Engineer: A phenylalanine on one of the target's helices sits in the middle of this site. The target is a response regulator from Halobacteria, possibly just one domain of it, and the binder is a 64-residue miniprotein.

Target: MTAPETDETILVADDDEEIREVIRFKLQSEASVVTAADGHECWEYLQSHREDPPSVLVLDVMMPRMNGRQVLERVRDDEAFDAMAVVVLTSIGRSDQVVEALETGATDYMNKPFSPDELLARIRRARG

Starting binder: MTEDEKGELVERHDGRDARLFKRLYRKYVDAERNGAPESTRRFARTTFNELFADFDRMLRRRAQ

Predicted structure:
């Protein structure tokens, strides 16, 4: 398997270490994968990379404290991230969160628990 | 490859990826052994097996 086609970065924000590791492993052949354990880490990474933002943010909206909804709102209020696709992770049975995320500007969503193969497919679609 | 053979392959390796697969394999085996609900068993099996194919390919590339 060849190295990623470009120097694309995918940022993965989820407070569950196993989820971060599953996604990192699945995506590492597609891009440079950066992980964030909470919304604060996620937002700080984005702020420090405004001139070269990730192409995709995988965002768990259920993270405690500075949750993913707050991150999504901030991202969509900042034109530096207009081209960044946002794929939201949510829990099964939370259609209210899915609707809200899409209305706020999420590119796509996926329920947890998820198929790693399906997640990759959605990320590829979200990048365009 | 049998499930036991997959477990043995994972156990022979170390590093960040191997640690992930050891945890995933244990969850899969434990869910099957403990008679967990079918949804839990299916999730553990799917996650392990989908990622294991990638892991196996990665290991084969390193061996070349």
């Amino acid at each position: 398997m060849t190295a990623p086609e470009t120097d694309e970065t995918i940022l993965v924000a989820d407070d569950d270490e196993e989820i971060r590791e599953v996604i990192r492993f699945k995506l590492q052949s597609e891009a440079s994968v950066v992980t964030a354990a909470d919304g604060h880490e996620c937002w700080e990474y984005l702020q420090s990379h405004r001139e070269d933002p990730p192409s995709v943010l995988v965002l768990d909206v259920m993270m405690p404290r500075m949750n993913g909804r707050q991150v999504l709102e901030r991202v969509r209020d900042d034109e530096a991230f207009d081209a960044m696709a946002v794929v939201v992770l949510t829990s099964i049975g939370r259609s209210d969160q899915v609707v809200e995320a899409l209305e706020t500007g999420a590119t796509d969503y996926m329920n947890k628990p998820f198929s790693p193969d399906e997640l990759l497919a959605r990320i590829r679609r979200a990048r365009g | 490859m049998t499930e036991d053979e997959k477990g043995e392959l994972v156990e022979r390796h170390d590093g960040r990826d191997a640690r992930l697969f050891k945890r995933l394999y244990r969850k899969y085996v434990d869910a099957e052994r403990n008679g967990a609900p079918e949804s839990t068993r299916r999730f553990a099996r799917t996650t392990f097996n989908e990622l294991f194919a990638d892991f196996d390919r990665m290991l084969r590339r390193r061996a070349q």

What surrounds that phenylalanine?

Analyst: It is the target's Phe25, with Glu18, Glu21, Val22, Arg24, Lys26 and Gln28 nearby. Pro113, Phe114, Ser115, Pro116 and Asp117 form an adjoining patch. The binder faces them with its second and third helices. All structures and binding outcomes here are computed, not measured.

Engineer: The best design so far is our template, and each change is made to it. Binder Asp30, in the second helix, has no lasting contact with the target. Which way does predicted affinity move with Asp30 to Glu?

Analyst: It stays about where it is. Glu30 keeps the charge and makes no contact either, so the template keeps Asp.

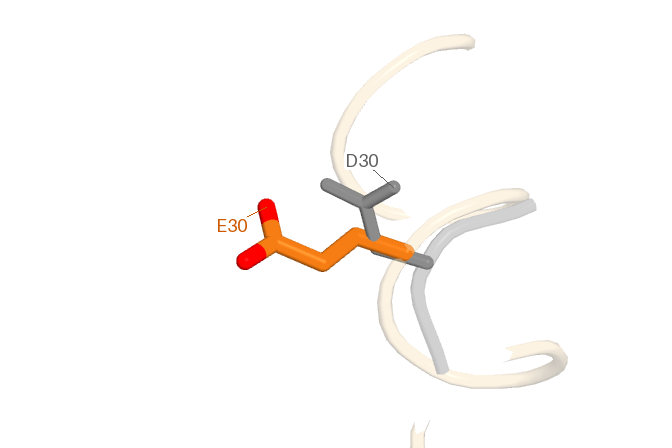
Asp30 to Glu, with the old side chain gray and the new one orange; target residues, blue in these close-ups, are too distant to appear. In every panel, a dashed line is a polar contact in that particular model; the text follows the consensus of the predictions, so the two can differ.

Engineer: Binder Leu20, in the same helix, rests against the target's Glu21, Val22 and Phe25. Is Leu20 to Trp predicted to be tighter, looser or the same?

Analyst: Looser. Trp reaches the same residues, but binder Arg16 loses its salt bridge to target Glu21 and its contact with Arg24. The larger ring probably disturbs its neighbors. Leu stays.

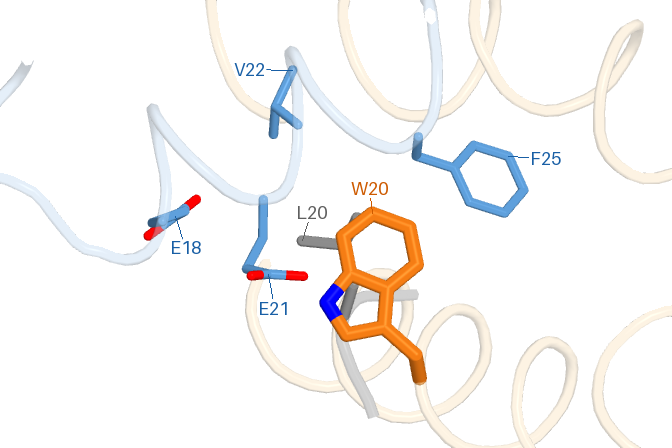
Leu20 to Trp, beside target Glu18, Glu21, Val22 and Phe25.

Engineer: Binder His13 lies in a loop, without a steady target contact. Would His13 to Gln bind less well than the template?

Analyst: No, it is predicted to bind better, and Gln13 joins the template. It has no steady contact either, so the interface doesn't explain the gain.

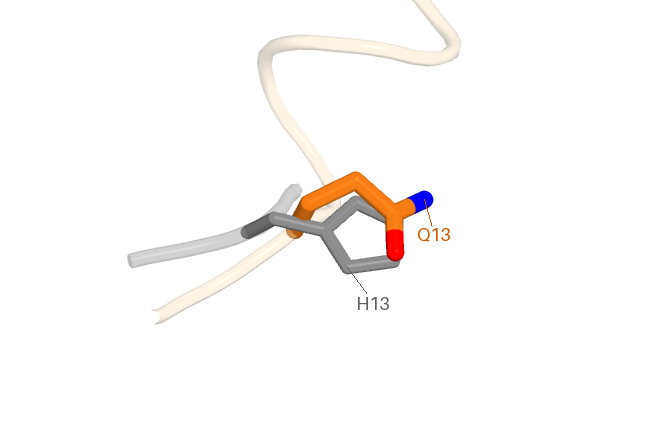
His13 to Gln, with no target residue close enough to draw.

Engineer: Binder Glu50, in the third helix, lies against target Asp117 despite their like charges, and hydrogen-bonds to its backbone and to Ser115. True or false: Glu50 to Asp favors binding.

Analyst: False; the prediction is weaker binding. Asp keeps the Ser115 bond and touches Pro116, but loses the backbone bond while staying near Asp117's charge. It seems too short, so Glu remains.

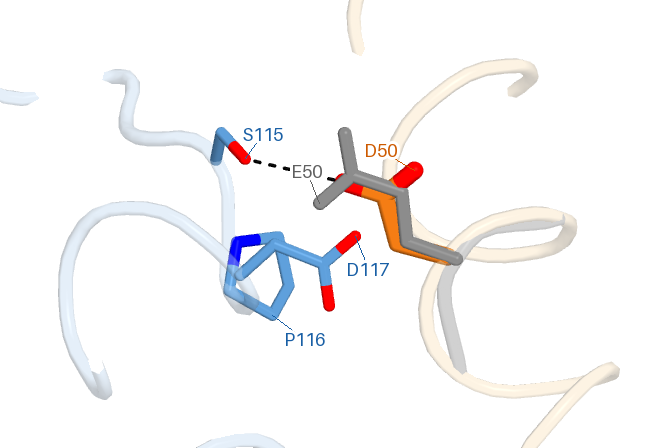
Glu50 to Asp, beside target Ser115, Pro116 and Asp117.

Engineer: Binder Phe21, in the second helix, contacts target Phe25. Where does Phe21 to Leu take the predicted affinity?

Analyst: Upward, and Leu21 is carried forward. It still touches Phe25, while the polar contacts rearrange. Binder Asp17 trades a salt bridge with target Arg24 for a hydrogen bond to Gln28, and binder Arg23 replaces Arg16 as the partner of target Glu21. The smaller side chain may let the helix settle better, even though binder Asp54 now sits near the like charge of target Asp117.

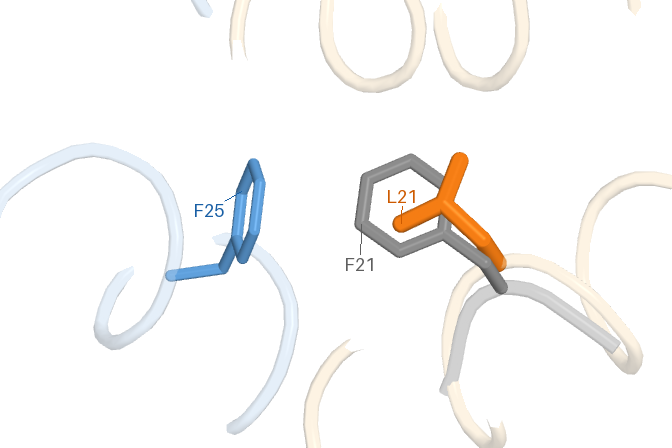
Phe21 to Leu, beside target Phe25.

Engineer: Binder Asp17, also in the second helix, now touches target Phe25 and bonds to Gln28. What is the verdict on Asp17 to Ile?

Analyst: Much looser in the prediction, with no reliable placement of the binder. Ile's branched hydrocarbon side chain cannot form that hydrogen bond, which may be part of the cost. Asp stays.

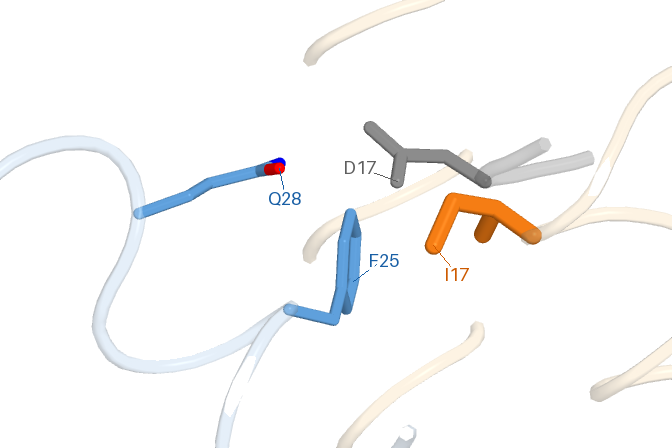
Asp17 to Ile, with target Phe25 and Gln28.

Engineer: Starting from those same contacts, would Asp17 to Tyr bind less well than the template?

Analyst: Yes, far less well, by prediction. Tyr touches target Phe25 and Gln28 and still bonds to Gln28, but binder Leu20 and Leu21 both lose Phe25. Binder Arg16 takes target Glu21 back from Arg23, and some packing is gained elsewhere. The ring probably displaces more valuable contacts, so it is dropped.

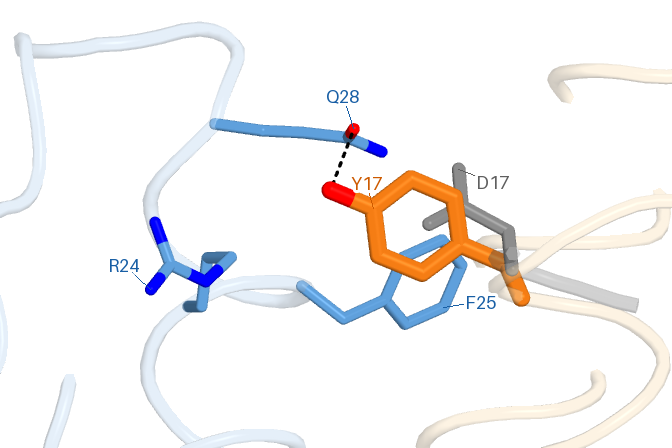
Asp17 to Tyr, with target Arg24, Phe25 and Gln28.

Engineer: Binder Leu51, in the third helix, nestles among the target's Val22, Phe25 and Pro116. True or false: Leu51 to Trp favors binding.

Analyst: False; predicted binding falls sharply, and no dependable arrangement of the complex emerges. This hydrophobic hollow likely lacks room for a double ring. Leu stays.

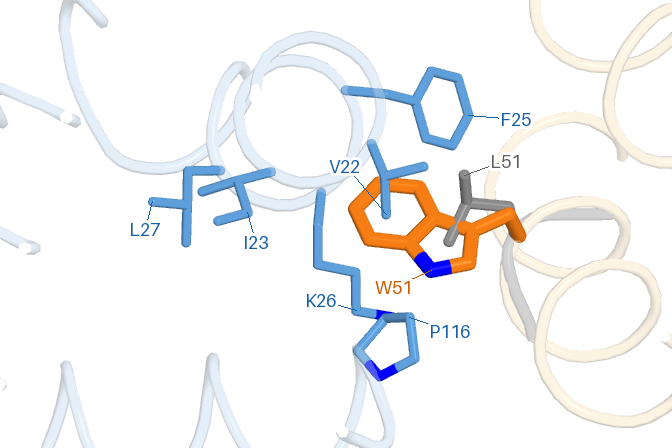
Leu51 to Trp, overlaid on the template's pose, with target Val22, Phe25, Lys26 and Pro116 among the neighbors.

Engineer: Binder Phe43, earlier in that helix, leans on target Pro113. Which way does Phe43 to Asn move the predicted affinity?

Analyst: Upward, so Asn43 enters the template. It still touches Pro113, and binder Arg16 replaces Arg23 in the salt bridge to target Glu21. A compact polar residue may suit this loop better than a ring, though the contacts don't settle why.

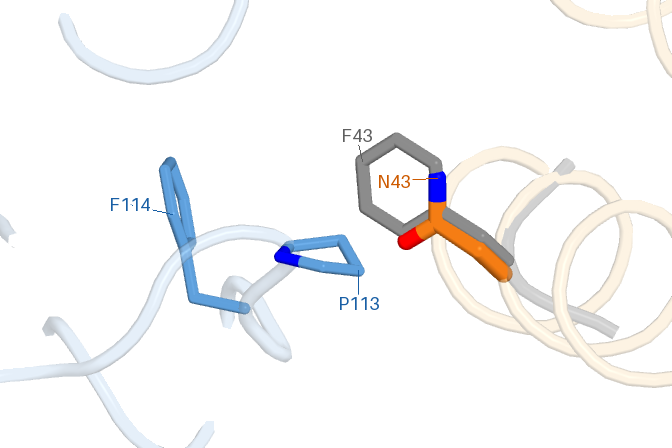
Phe43 to Asn, beside target Pro113 and Phe114.

Engineer: Binder Asp17 still touches target Phe25 and bonds to Gln28. Is Asp17 to Asn tighter, looser or the same?

Analyst: Looser, as modelled. Asn keeps the Phe25 contact but loses the Gln28 bond, and binder Thr46 comes away from target Ser115. Since Asn is nearly Asp's size, the carboxylate itself seems to matter. Asp remains.

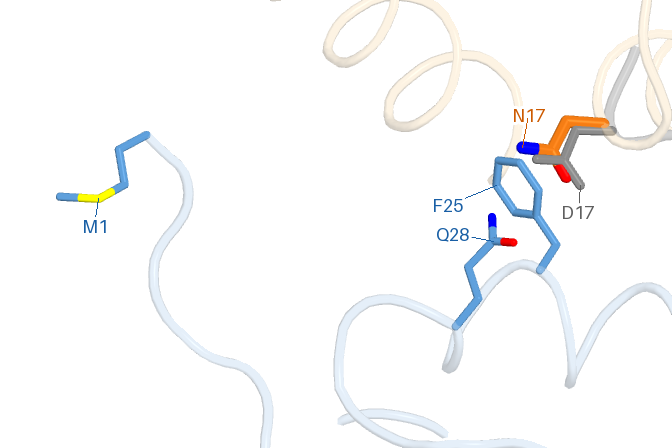
Asp17 to Asn, with target Met1, Phe25 and Gln28.

Engineer: Back to binder Leu51, among target Val22, Phe25 and Pro116. Would Leu51 to Phe bind less well than the template?

Analyst: Yes, it is expected to be much weaker, and the binder's position becomes uncertain. Phe is hydrophobic like Leu, so its size and flat shape are the likely trouble. Leu is kept.

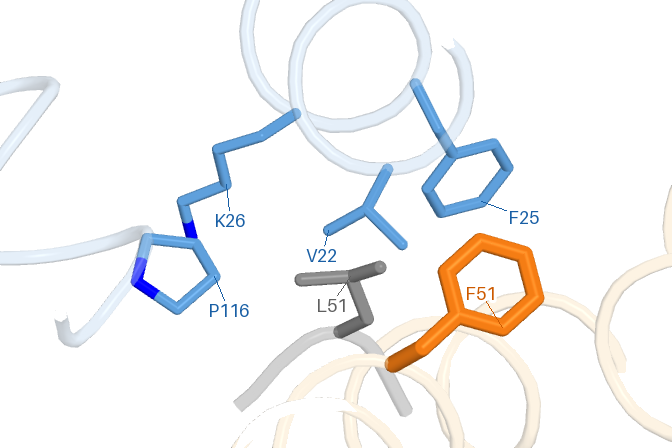
Leu51 to Phe, with target Val22, Phe25, Lys26 and Pro116.

Engineer: Binder Asp56, in the third helix, makes no regular contact with the target. True or false: Asp56 to Glu favors binding.

Analyst: False; predicted binding is essentially unchanged. Glu carries the same charge and also stays clear of the target. The template keeps Asp.

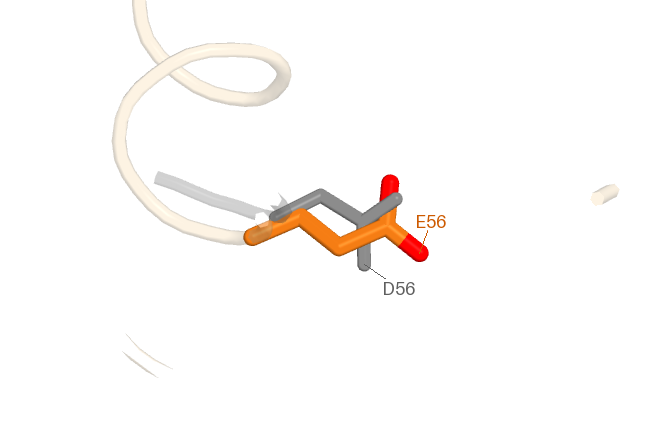
Asp56 to Glu, with no target residue within drawing range.

Engineer: With Asn43 now in the template, binder Asp17 has its usual contacts with target Phe25 and Gln28. Where does Asp17 to Tyr take affinity this time?

Analyst: Steeply downward in the prediction, now without a trustworthy docking position. Asp stays. Taken with Ile and Asn, this suggests the position needs both small size and a negative charge.

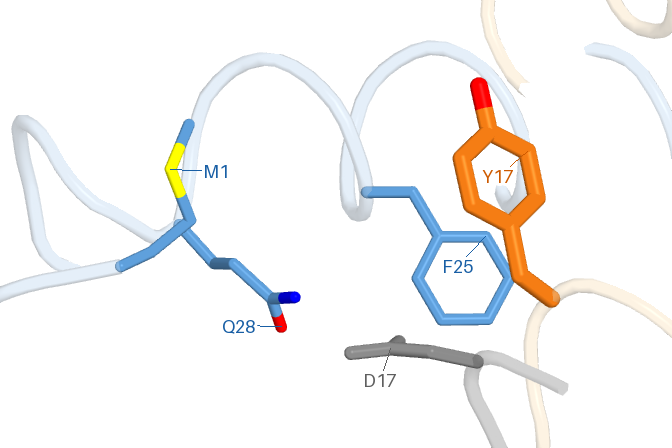
Asp17 to Tyr in the Asn43 template, with target Met1, Phe25 and Gln28.

Engineer: Binder Asn43 touches target Pro113. What is your verdict on Asn43 to Arg?

Analyst: Predicted looser. Arg still touches Pro113 but gains no salt bridge. Binder Asp54 is no longer close to target Asp117, yet that relief doesn't rescue the design. With both Phe and Arg trailing Asn, a small side chain seems preferable, and Asn stays.

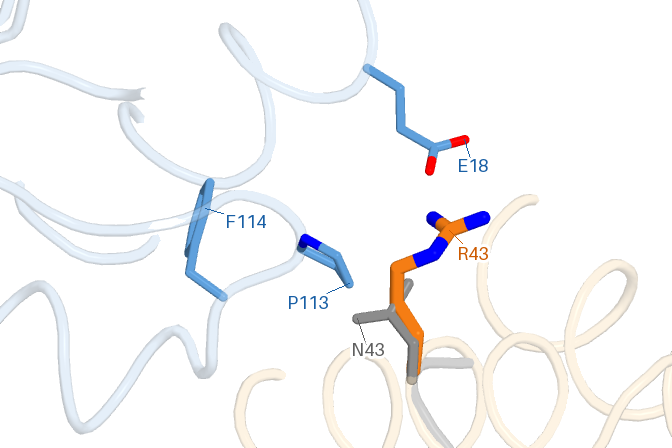
Asn43 to Arg, with target Glu18, Pro113 and Phe114.

Engineer: Binder Leu51 still sits against target Val22, Phe25 and Pro116. Would Leu51 to Arg bind less well than the template?

Analyst: Yes, it is predicted to bind far less well. The binder adopts a different pose, in which Arg51 has no stable target contact. Burying a long, charged side chain in that hollow is probably too costly. Leu stays.

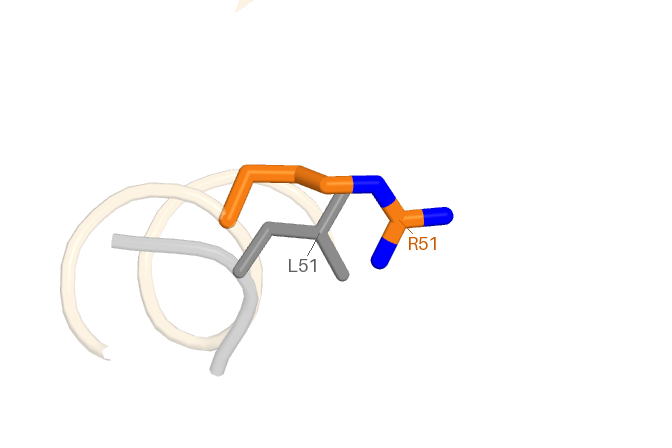
Leu51 to Arg, with the old binder overlaid on the new pose and no target residue near enough to draw.

Engineer: Binder Leu20 still meets target Glu21, Val22 and Phe25. True or false: Leu20 to Tyr favors binding.

Analyst: False; the computed binding is much weaker, and the binder finds no convincing seat. As with Trp, an aromatic ring seems a poor fit against this helix. Leu remains.

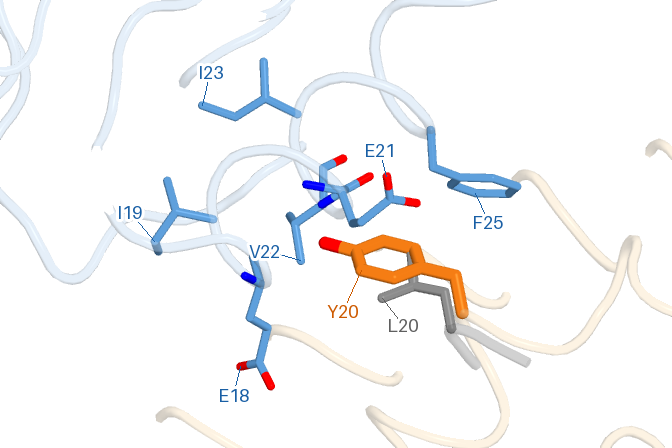
Leu20 to Tyr, overlaid on the template's pose, with target Glu18, Glu21, Val22 and Phe25 among the neighbors.

Engineer: Which design comes out best overall?

Analyst: The one carrying His13 to Gln, Phe21 to Leu and Phe43 to Asn. It is predicted to bind far better than the start, and its interface is modelled with confidence.

Final binder: MTEDEKGELVERQDGRDARLLKRLYRKYVDAERNGAPESTRRNARTTFNELFADFDRMLRRRAQ

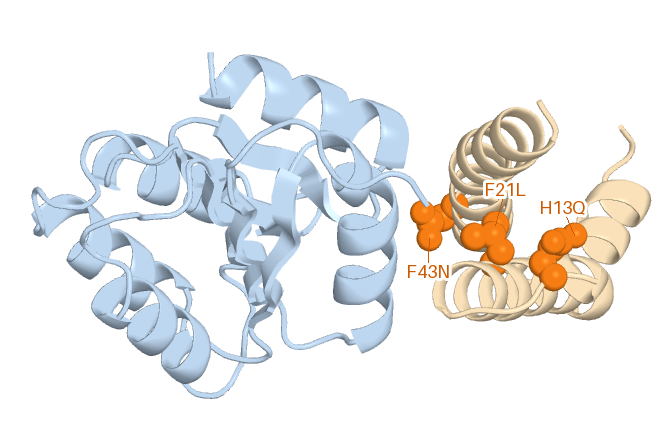
The final complex, with the target pale blue, the binder pale orange and the changed side chains as orange spheres.

Engineer: So what does this target want from a binder?

Analyst: The predictions favor moderately sized aliphatic side chains against its Val22 and Phe25, especially Leu at binder positions 20 and 51. Binder Leu24, Thr47, Phe55 and Met58 extend that patch, though no design varies them.

Around the patch, they favor Asp at binder position 17, facing target Gln28, and Glu at 50, long enough to reach both target Ser115 and the Asp117 backbone. Binder Arg16, Lys27 and Asp54, also never varied, form salt bridges with target Glu21, Glu18 and Lys26 respectively.

Elsewhere in the binder, they prefer Leu to Phe at 21, a small polar residue at 43 and, for unclear reasons, Gln at 13. They disfavor rings at 17, 20 and 51, a positive charge at 51, losing the carboxylate at 17 and shortening the side chain at 50.